Optimizing a nanobody against a Leptolyngbya TPR protein, substitution by substitution

The target is a TPR repeat-containing protein from Leptolyngbya; the sequence shown may be one domain of it.

Target sequence, numbered sequentially: MNRLEQGCECCQQGEFLTAIAHFDQAIQADPTCATAWNYRGNALSGLKRYAEALRDYDQAVFLKPDYHAAWFNRGAMLTEMAAYGNAIASYDRAIQHKPDPVYLHARASIGIKQQLIFT
Starting nanobody (VHH), also numbered sequentially: QVQLQESGGGLVQAGGSLRLSCAASGSISSIDIMGWYRQAPGKLRELVAAIYSDGETRYADSVKGRFTISRDNAKNTVYLQMNSLKAEDTAVYYCNALSLDDSRAYEYWGQGTQVTVSS

The two are predicted to dock like this:
């Protein structure tokens, strides 16, 4: 089982610190692997280390601008944090590269949340 | 509470340079992440550059080597130096700031400043 698979399995079990250690090693071996940066962002977000997570998601999408899953994960974390403008920008980039029903529903849900806050 | 005020946009010939400024005002003790987005007509808003509290920077591939983001912490101001401008850089440029607290982000956007690059 490679380091990415080991880290993902740890994330599924809620073992985020162990997952980060696996992703750290993957990034050290290949710092241009956008997948490793995105997965470490997920683990950091699971620990609520949001500033670090955002930095890792940013690296993933700068390495691979069409990485729709990383754009979506970035948007989902930002939605949880109520940073709706940044979340919308992230979701729109995800949808641009893959019009996935999950991405579309997530994007639409921000508009509803903003309307309910102001009504 | 916090307001972002952009300046420095305008009309410039291809190959020229512009320097955008974005000053944050109001009662904020720290800004964790500042960045520049841009939006060209008919296109989605695009993250162009980000600068983090430790001074680390990230750039979109389309501007790497031509644009430089920097910040003056004493003035709570971020700059975008844009060199070797191309017609493709024509857009409204938006300053963005995130202040992170526990599990929440406080998000601030500027009103945008137009950059037009003529051939």
């Amino acid at each position: 089982m490679n380091r990415l698979e080991q880290g993902c399995e740890c994330c599924q079990q809620g073992e985020f610190l162990t997952a980060i250690a696996h992703f750290d090693q993957a990034i050290q071996a290949d710092p241009t692997c956008a997948t490793a940066w995105n997965y470490r962002g997920n683990a950091l977000s699971g620990l609520k280390r949001y500033a670090e997570a955002l930095r890792d998601y940013d690296q993933a999408v700068f390495l691979k601008p069409d990485y729709h899953a990383a754009w979506f994960n970035r948007g989902a974390m930002l939605t949880e944090m109520a940073a709706y403008g940044n979340a919308i920008a992230s979701y729109d980039r995800a949808i641009q590269h893959k019009p996935d029903p999950v991405y579309l529903h997530a994007r639409a849900s921000i508009g509803i949340k903003q309307q309910l806050i102001f009504t | 509470q916090v307001q972002l005020q952009e300046s420095g946009g305008g009309l410039v010939q291809a190959g020229g340079s512009l320097r955008l400024s974005c000053a944050a005002s109001g009662s904020i003790s720290s800004i964790d992440i500042m960045g520049w987005y841009r939006q060209a007509p008919g296109k989605l808003r695009e993250l162009v550059a980000a600068i983090y509290s430790d001074g680390e920077t990230r750039y979109a591939d389309s501007v790497k080597g031509r644009f430089t983001i920097s910040r003056d912490n004493a003035k709570n101001t971020v700059y975008l130096q844009m060199n070797s401008l191309k017609a493709e850089d024509t857009a409204v440029y938006y300053c963005n700031a995130l202040s992170l607290d526990d599990s929440r982000a406080y998000e601030y956007w500027g009103q945008g400043t137009q950059v037009t690059v003529s051939s």

All structures and binding outcomes here come from a structure prediction model; nothing was measured in an assay.

Trial 1. The substitution was I33→Y, in CDR1 of the binder. I33 rested against the target's L54 and made no polar contact. Summary for I33→Y: a predicted improvement, so Y33 was carried forward. The tyrosine kept the contact with L54 and added an H-bond to the target's R74. The likely reason is that tyrosine offers a hydrophobic ring and a polar hydroxyl together, where isoleucine has only the greasy part.

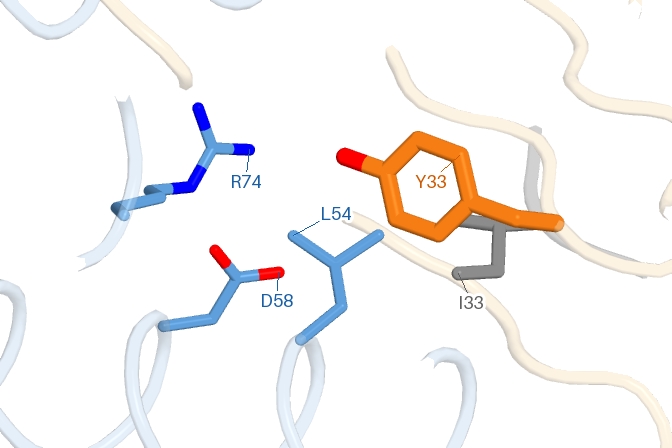
Close-up of I33→Y, with the old side chain in gray, the new one in orange and target residues L54, D58 and R74 in blue. Only one of the repeated predictions is pictured each time, with dashes for its possible hydrogen bonds; the discussion ignores those that don't recur across predictions.

Trial 2. Next came R58→V, in CDR2. R58 lay along the target's R55, Q59 and F62 and H-bonded to Q59, although its positive charge sat close to that of R55. If R58→V had gone ahead, the incumbent would have been the better binder of the target, by prediction, so R58 stayed. V58 touched only F62, and Y33 and Y37 both lost their H-bonds to R74. Valine is short and nonpolar, so it probably could not replace arginine's reach and H-bond, even though it removed the like-charge contact.

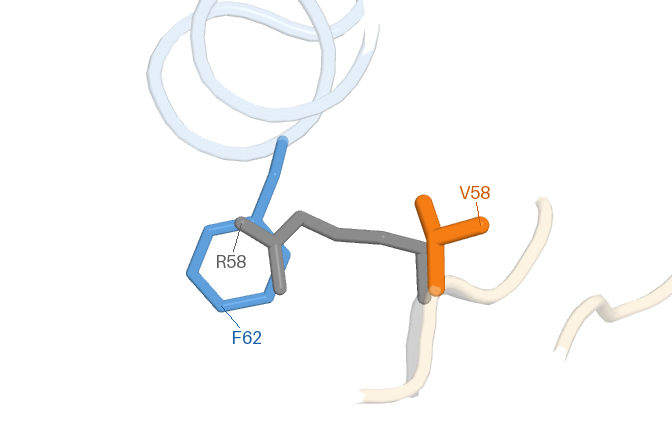
Close-up of R58→V, with the old binder laid onto the new pose and target residue F62 drawn.

Trial 3. Two substitutions were made together, Y33→V in CDR1 and Y52→F in CDR2. Y33 contacted L54 and H-bonded to R74; Y52 lay against R55 and H-bonded to D58. With the incumbent as the baseline, the pair was predicted to lower affinity for the target by a large margin, and it was dropped. V33 had only a faint contact with L54. F52 kept R55 and gained L54 but had no H-bond to D58. Both changes removed a hydroxyl, which probably hurt, but the trial cannot say which loss mattered more.

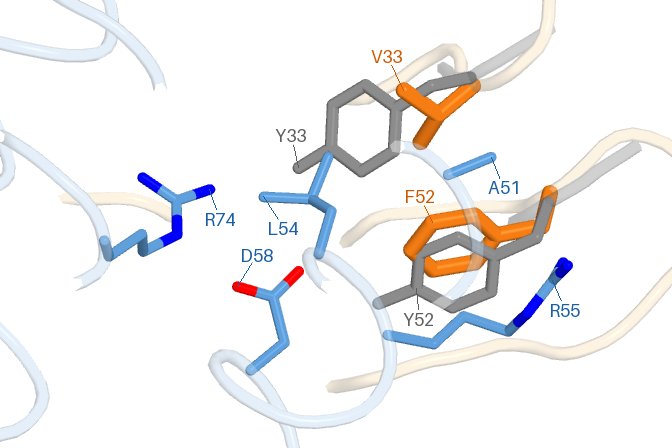
Close-up of Y33→V and Y52→F, with target residues A51, L54, R55, D58 and R74 drawn.

Trial 4. This trial paired Y52→G in CDR2 with L100→Y in CDR3. Y52 again supplied the contact with R55 and the H-bond to D58, while L100 sat against the target's A51. In the double variant, the binder's hold on the target was predicted to be far weaker, and the incumbent was kept. The model did not settle on a reliable placement for either new residue, so there are no contacts to read. Glycine has no side chain with which to do Y52's work, which may be part of it, but the effect of Y100 cannot be separated out.

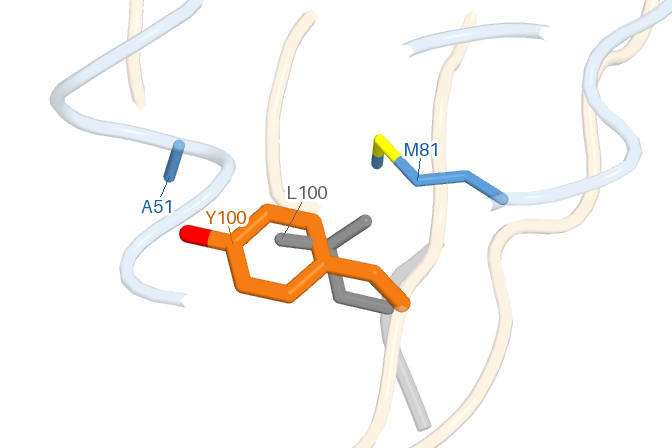
Close-up of L100→Y, with the variant laid onto the earlier design's pose and target residues A51 and M81 drawn.

Trial 5. Both substitutions were in CDR3: L100→F and R104→K. L100 touched A51, and R104 only grazed M81 and A82. The prediction was a binder likely tighter than the incumbent, and both changes were carried forward. F100 reached M81 as well as A51, while K104 grazed the same two residues as before. A larger aromatic side chain covering more of the hydrophobic surface is a plausible reason, though the pair was not split here.

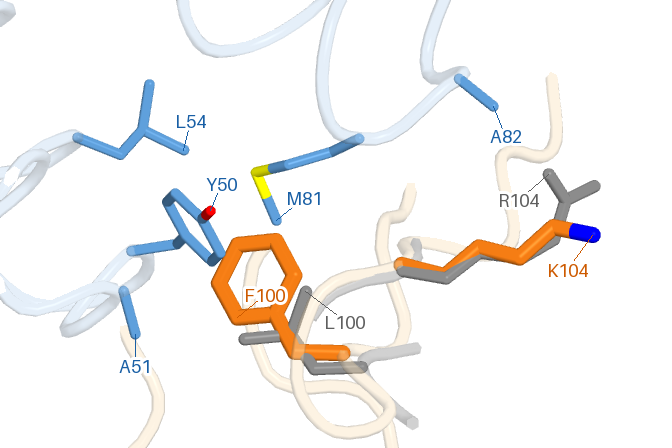
Close-up of L100→F and R104→K, with target residues Y50, A51, L54, M81 and A82 drawn.

Trial 6. The substitution was S99→L, in CDR3. S99 had no steady contact with the target. Summary for S99→L: a neutral change by prediction, and the incumbent stayed as it was. L99 made no steady contact either. Elsewhere, K104 picked up an H-bond to the backbone of E80 and a contact with M81, yet no predicted gain followed. A side chain that does not meet the target probably has little direct influence, whatever its polarity.

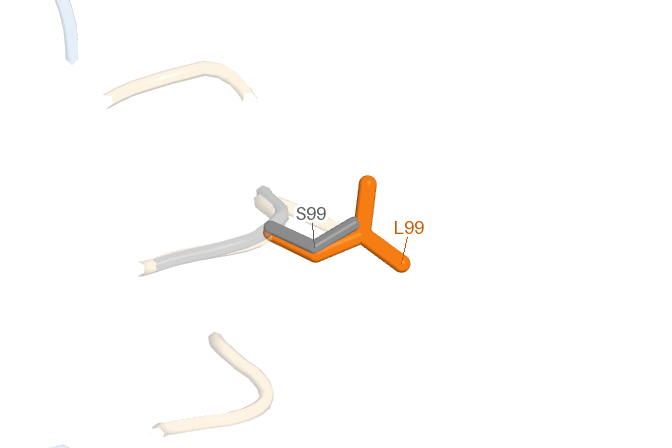
Close-up of S99→L, where no target residue is close enough to be drawn.

Trial 7. Two CDR3 substitutions were combined, N96→F and A105→L. N96 H-bonded to the target's N86. A105 sat against M81 and shared a backbone-to-backbone H-bond with it. If the pair had gone ahead, the incumbent would have remained much the better binder, according to the prediction, so neither was kept. F96 still touched N86 but without the H-bond; L105 touched M81 and A83 but lost the backbone bond. Swapping a polar partner of N86 for a purely hydrophobic ring is a likely cost, and the bulkier residue at 105 may be another.

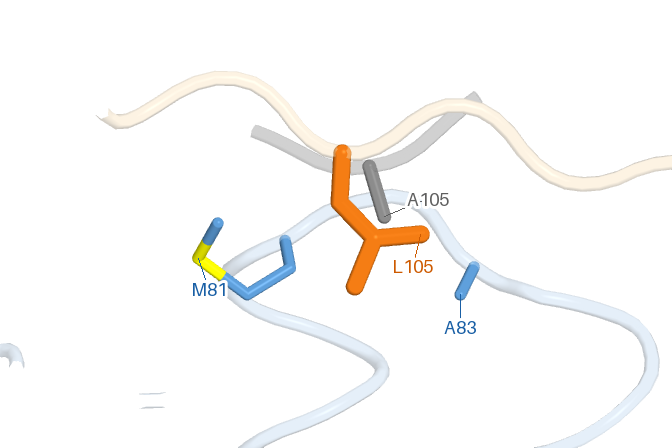
Close-up of A105→L, with target residues M81 and A83 drawn.

Trial 8. The substitution was F100→G, in CDR3. F100 lay against A51 and M81. With the incumbent as the baseline, F100→G was predicted to lower affinity for the target, and F100 was retained. G100 had no steady contact, and E107 lost its H-bond to N86, while L98 gained a contact with A83. The simplest inference is that removing the aromatic side chain gave up hydrophobic contact that L98 did not make good.

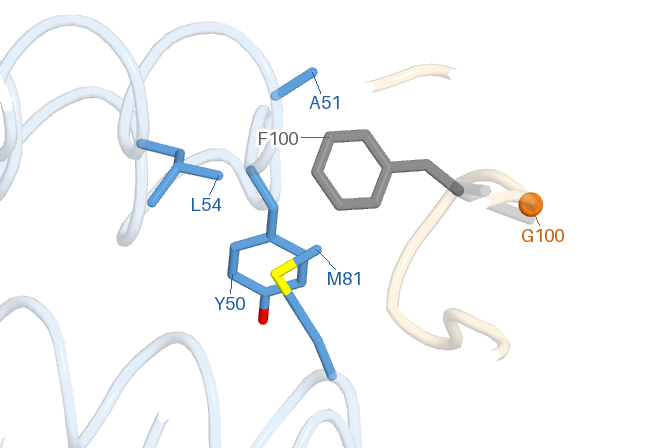
Close-up of F100→G, with target residues Y50, A51, L54 and M81 drawn.

Trial 9. Next was Y59→T, in CDR2. Y59 made only a marginal contact with the target's F62. In the Y59→T variant, the binder's hold on the target was predicted to be unchanged, and the incumbent stood. T59 was equally marginal against F62. With so little contact to lose, the smaller side chain probably cost nothing.

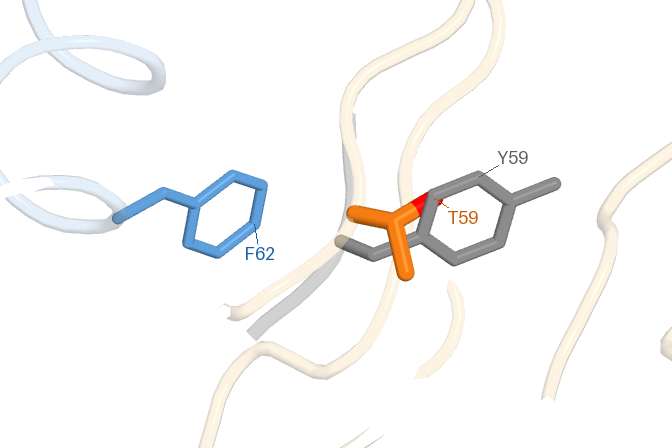
Close-up of Y59→T, with target residue F62 drawn.

Trial 10. R58→Q in CDR2 was combined with A105→L in CDR3. R58 still contacted R55, Q59 and F62 and H-bonded to Q59; A105 still held M81 through contact and the backbone H-bond. The prediction was a binder likely far looser than the incumbent, and the pair was rejected. Q58 looked well occupied, touching D58, Q59 and F62 and H-bonding to the backbone of R55 and Q59. L105 again touched M81 and A83 without the backbone bond, and E107 lost its H-bond to N86. The larger leucine may be a poor fit at 105, but the blame cannot be assigned firmly.

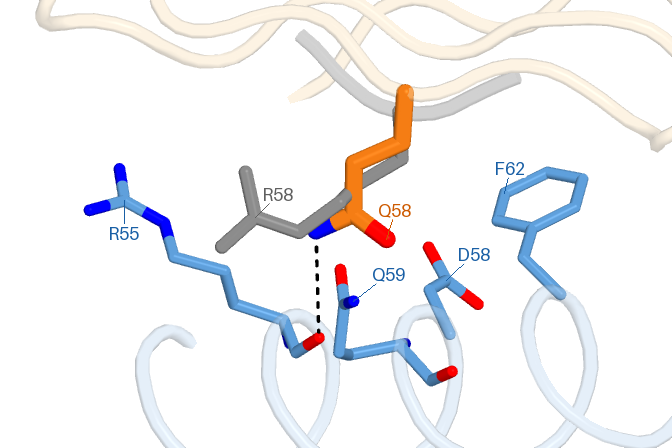
Close-up of R58→Q, with target residues R55, D58, Q59 and F62 drawn.

Trial 11. The substitution was M34→V, in CDR1. M34 had no steady contact with the target. Summary for M34→V: a predicted improvement, and V34 joined the incumbent. V34 did not contact the target either. K104 gained an H-bond to the backbone of E80 and a contact with M81, while E107 lost its H-bond to N86. The same K104 gains had appeared with S99→L without any predicted benefit, so the contacts do not explain this result; an indirect effect within the binder is possible.

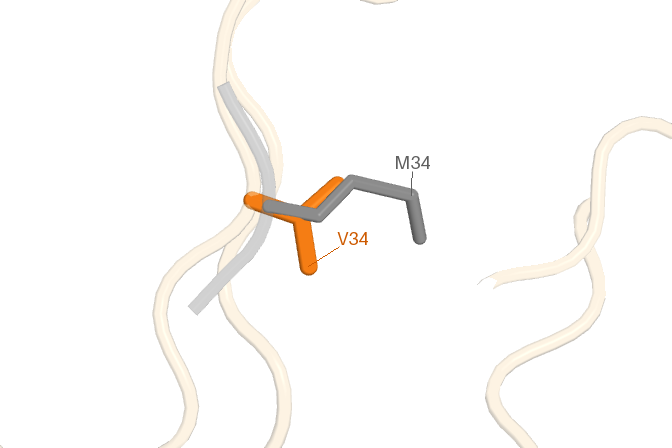
Close-up of M34→V, where no target residue is close enough to be drawn.

Trial 12. D54→E in CDR2 was paired with S103→H in CDR3. D54 formed a salt bridge with the target's R55, and S103 made slight contact with Y50, E80 and M81. Had the pair gone ahead, the incumbent would have been matched, not beaten, as a predicted binder, so it was left alone. E54 had no steady contact, while H103 settled against K48. One change may have offset the other, or the salt bridge may count for little while E56 is also near R55.

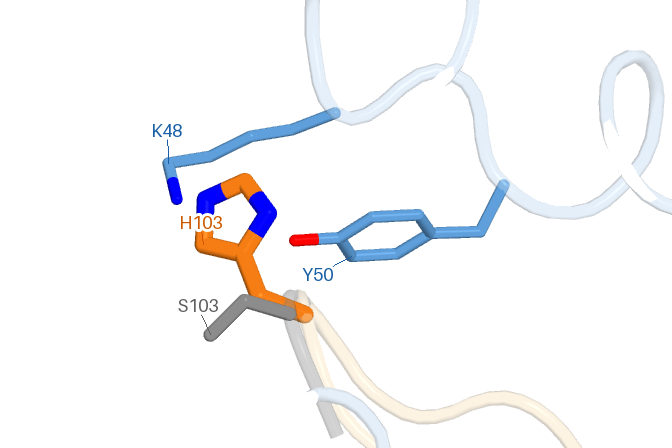
Close-up of S103→H, with target residues K48 and Y50 drawn.

Trial 13. The substitution was D102→V, in CDR3. D102 had no steady contact with the target. With the incumbent as the baseline, D102→V was predicted to keep affinity at the same level, and it was not adopted. V102 made only a glancing contact with Y50. This is probably too little hydrophobic contact to matter.

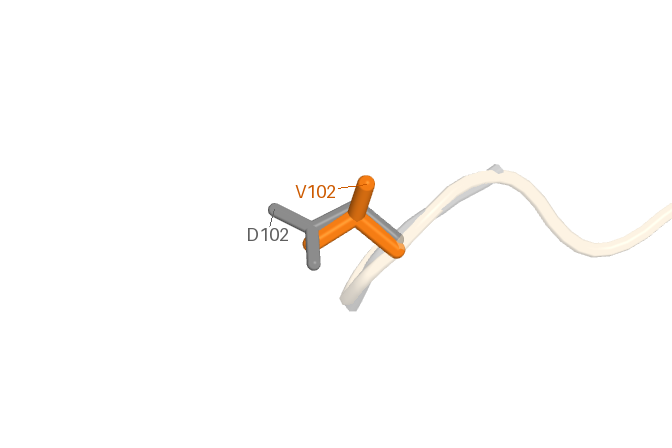
Close-up of D102→V, where no target residue is close enough to be drawn.

Trial 14. Two CDR3 substitutions came together, F100→L and E107→D. F100 covered A51 and M81; E107 touched A83 and G85, and its side chain H-bonded to the backbone of Y84, G85 and N86. In the double variant, the binder's hold on the target was predicted to be weaker, and the incumbent was kept. L100 reached only M81. D107 kept A83 and the backbone of G85 and N86 but lost Y84, and K104 lost its contacts with E80 and M81. Both new side chains are smaller, so reduced reach is the likely theme, with the shares unknown.

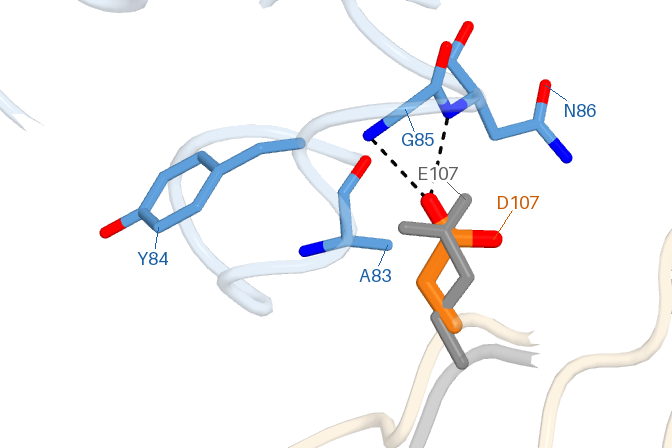
Close-up of E107→D, with target residues A83, Y84, G85 and N86 drawn.

Trial 15. The substitution was Y33→Q, in CDR1. Y33 contacted L54 and H-bonded to R74. The prediction was a binder likely on par with the incumbent, which therefore kept Y33. Q33 still touched L54 but H-bonded to D58 instead of R74. K104 lost its contacts with E80 and M81, while D32, L98 and F100 gained contacts with A51, N86 and Y50 respectively. A polar side chain long enough to keep both L54 and an H-bond seems to serve here, even without a ring.

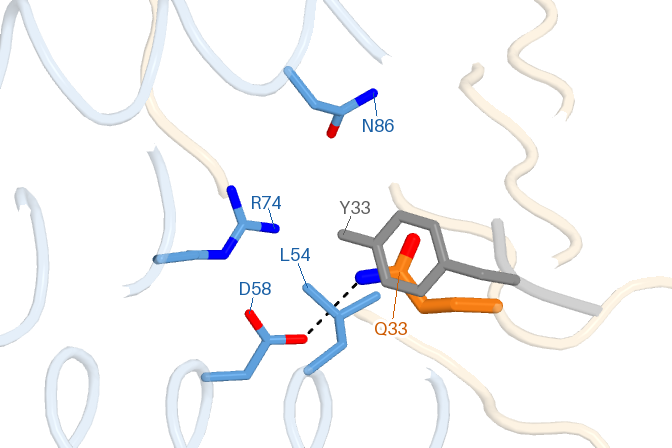
Close-up of Y33→Q, with target residues L54, D58, R74 and N86 drawn.

Trial 16. Y59→K in CDR2 was combined with S103→T in CDR3. Y59 was marginal against F62, and S103 made slight contact with Y50, E80 and M81. Summary for the pair: a neutral change by prediction, with nothing carried forward. K59 remained marginal against F62, and T103 kept only slight contact with E80 and M81. Neither position had much contact to gain or lose, which probably explains the flat result.

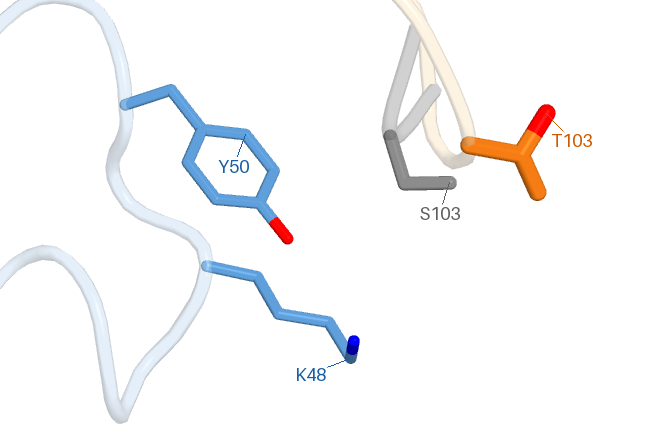
Close-up of S103→T, with target residues K48 and Y50 drawn.

Trial 17. D54→N in CDR2 was paired with A105→N in CDR3. D54 held R55 through a salt bridge; A105 touched M81 and shared the backbone H-bond with it. If the pair had gone ahead, the incumbent would have been matched as a predicted binder, so it stayed. N54 still touched R55, though without a charge, and N105 still touched M81, though without the backbone bond. K104 also lost its contacts with E80 and M81. The remaining contacts may have been enough, but they do not fully explain why these losses carried no predicted cost.

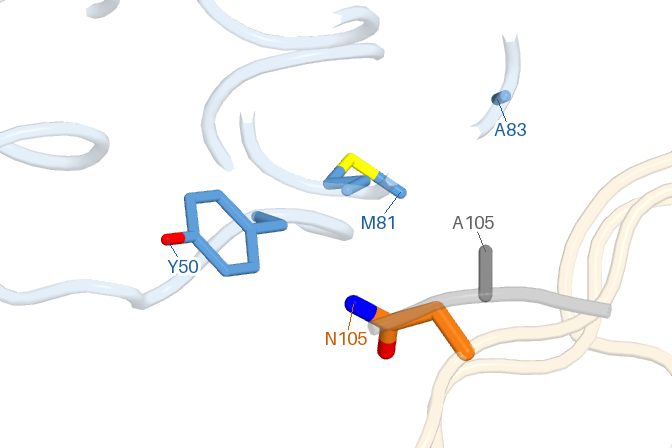
Close-up of A105→N, with target residues Y50, M81 and A83 drawn.

The best design overall was therefore the incumbent from trial 11, carrying I33→Y, M34→V, L100→F and R104→K. It was predicted to be a far better binder than the starting nanobody.

Final sequence: QVQLQESGGGLVQAGGSLRLSCAASGSISSIDYVGWYRQAPGKLRELVAAIYSDGETRYADSVKGRFTISRDNAKNTVYLQMNSLKAEDTAVYYCNALSFDDSKAYEYWGQGTQVTVSS

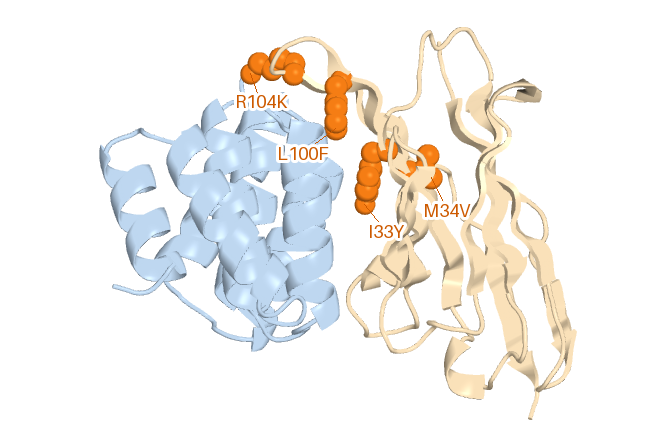
The whole final complex, with the target in pale blue, the binder in pale orange and the side chains that differ from the start as orange spheres.

What this target wants from a binder, as far as the predictions go, is a mix of hydrophobic cover and well-placed polar groups. At 33, they favor a side chain that touches L54 and also H-bonds: tyrosine and glutamine came out level, isoleucine behind, and valine fell in a pair. At 100, phenylalanine against A51 and M81 is favored; glycine was worse, and leucine trailed in paired trials. At 58, arginine's long polar reach to Q59 and F62 is favored over valine, while the case against glutamine is clouded by A105→L.

Y52, touching R55 and H-bonding to D58, is best kept, since both trials that changed it fell far behind, though always with a partner. N96 and E107, which meet N86 and the A83–N86 stretch, look worth keeping as polar and acidic residues on similar paired evidence. At 105, avoid leucine: it was present in two large predicted losses, whereas asparagine was tolerated. The D54 salt bridge with R55 appears dispensable, at least in the pairs tried.

Positions 59, 99, 102 and 103 have little contact, and changes there were predicted to be neutral, so they offer room for other needs. M34→V is the reminder that a residue away from the target can still shift the prediction, for reasons the contacts do not show.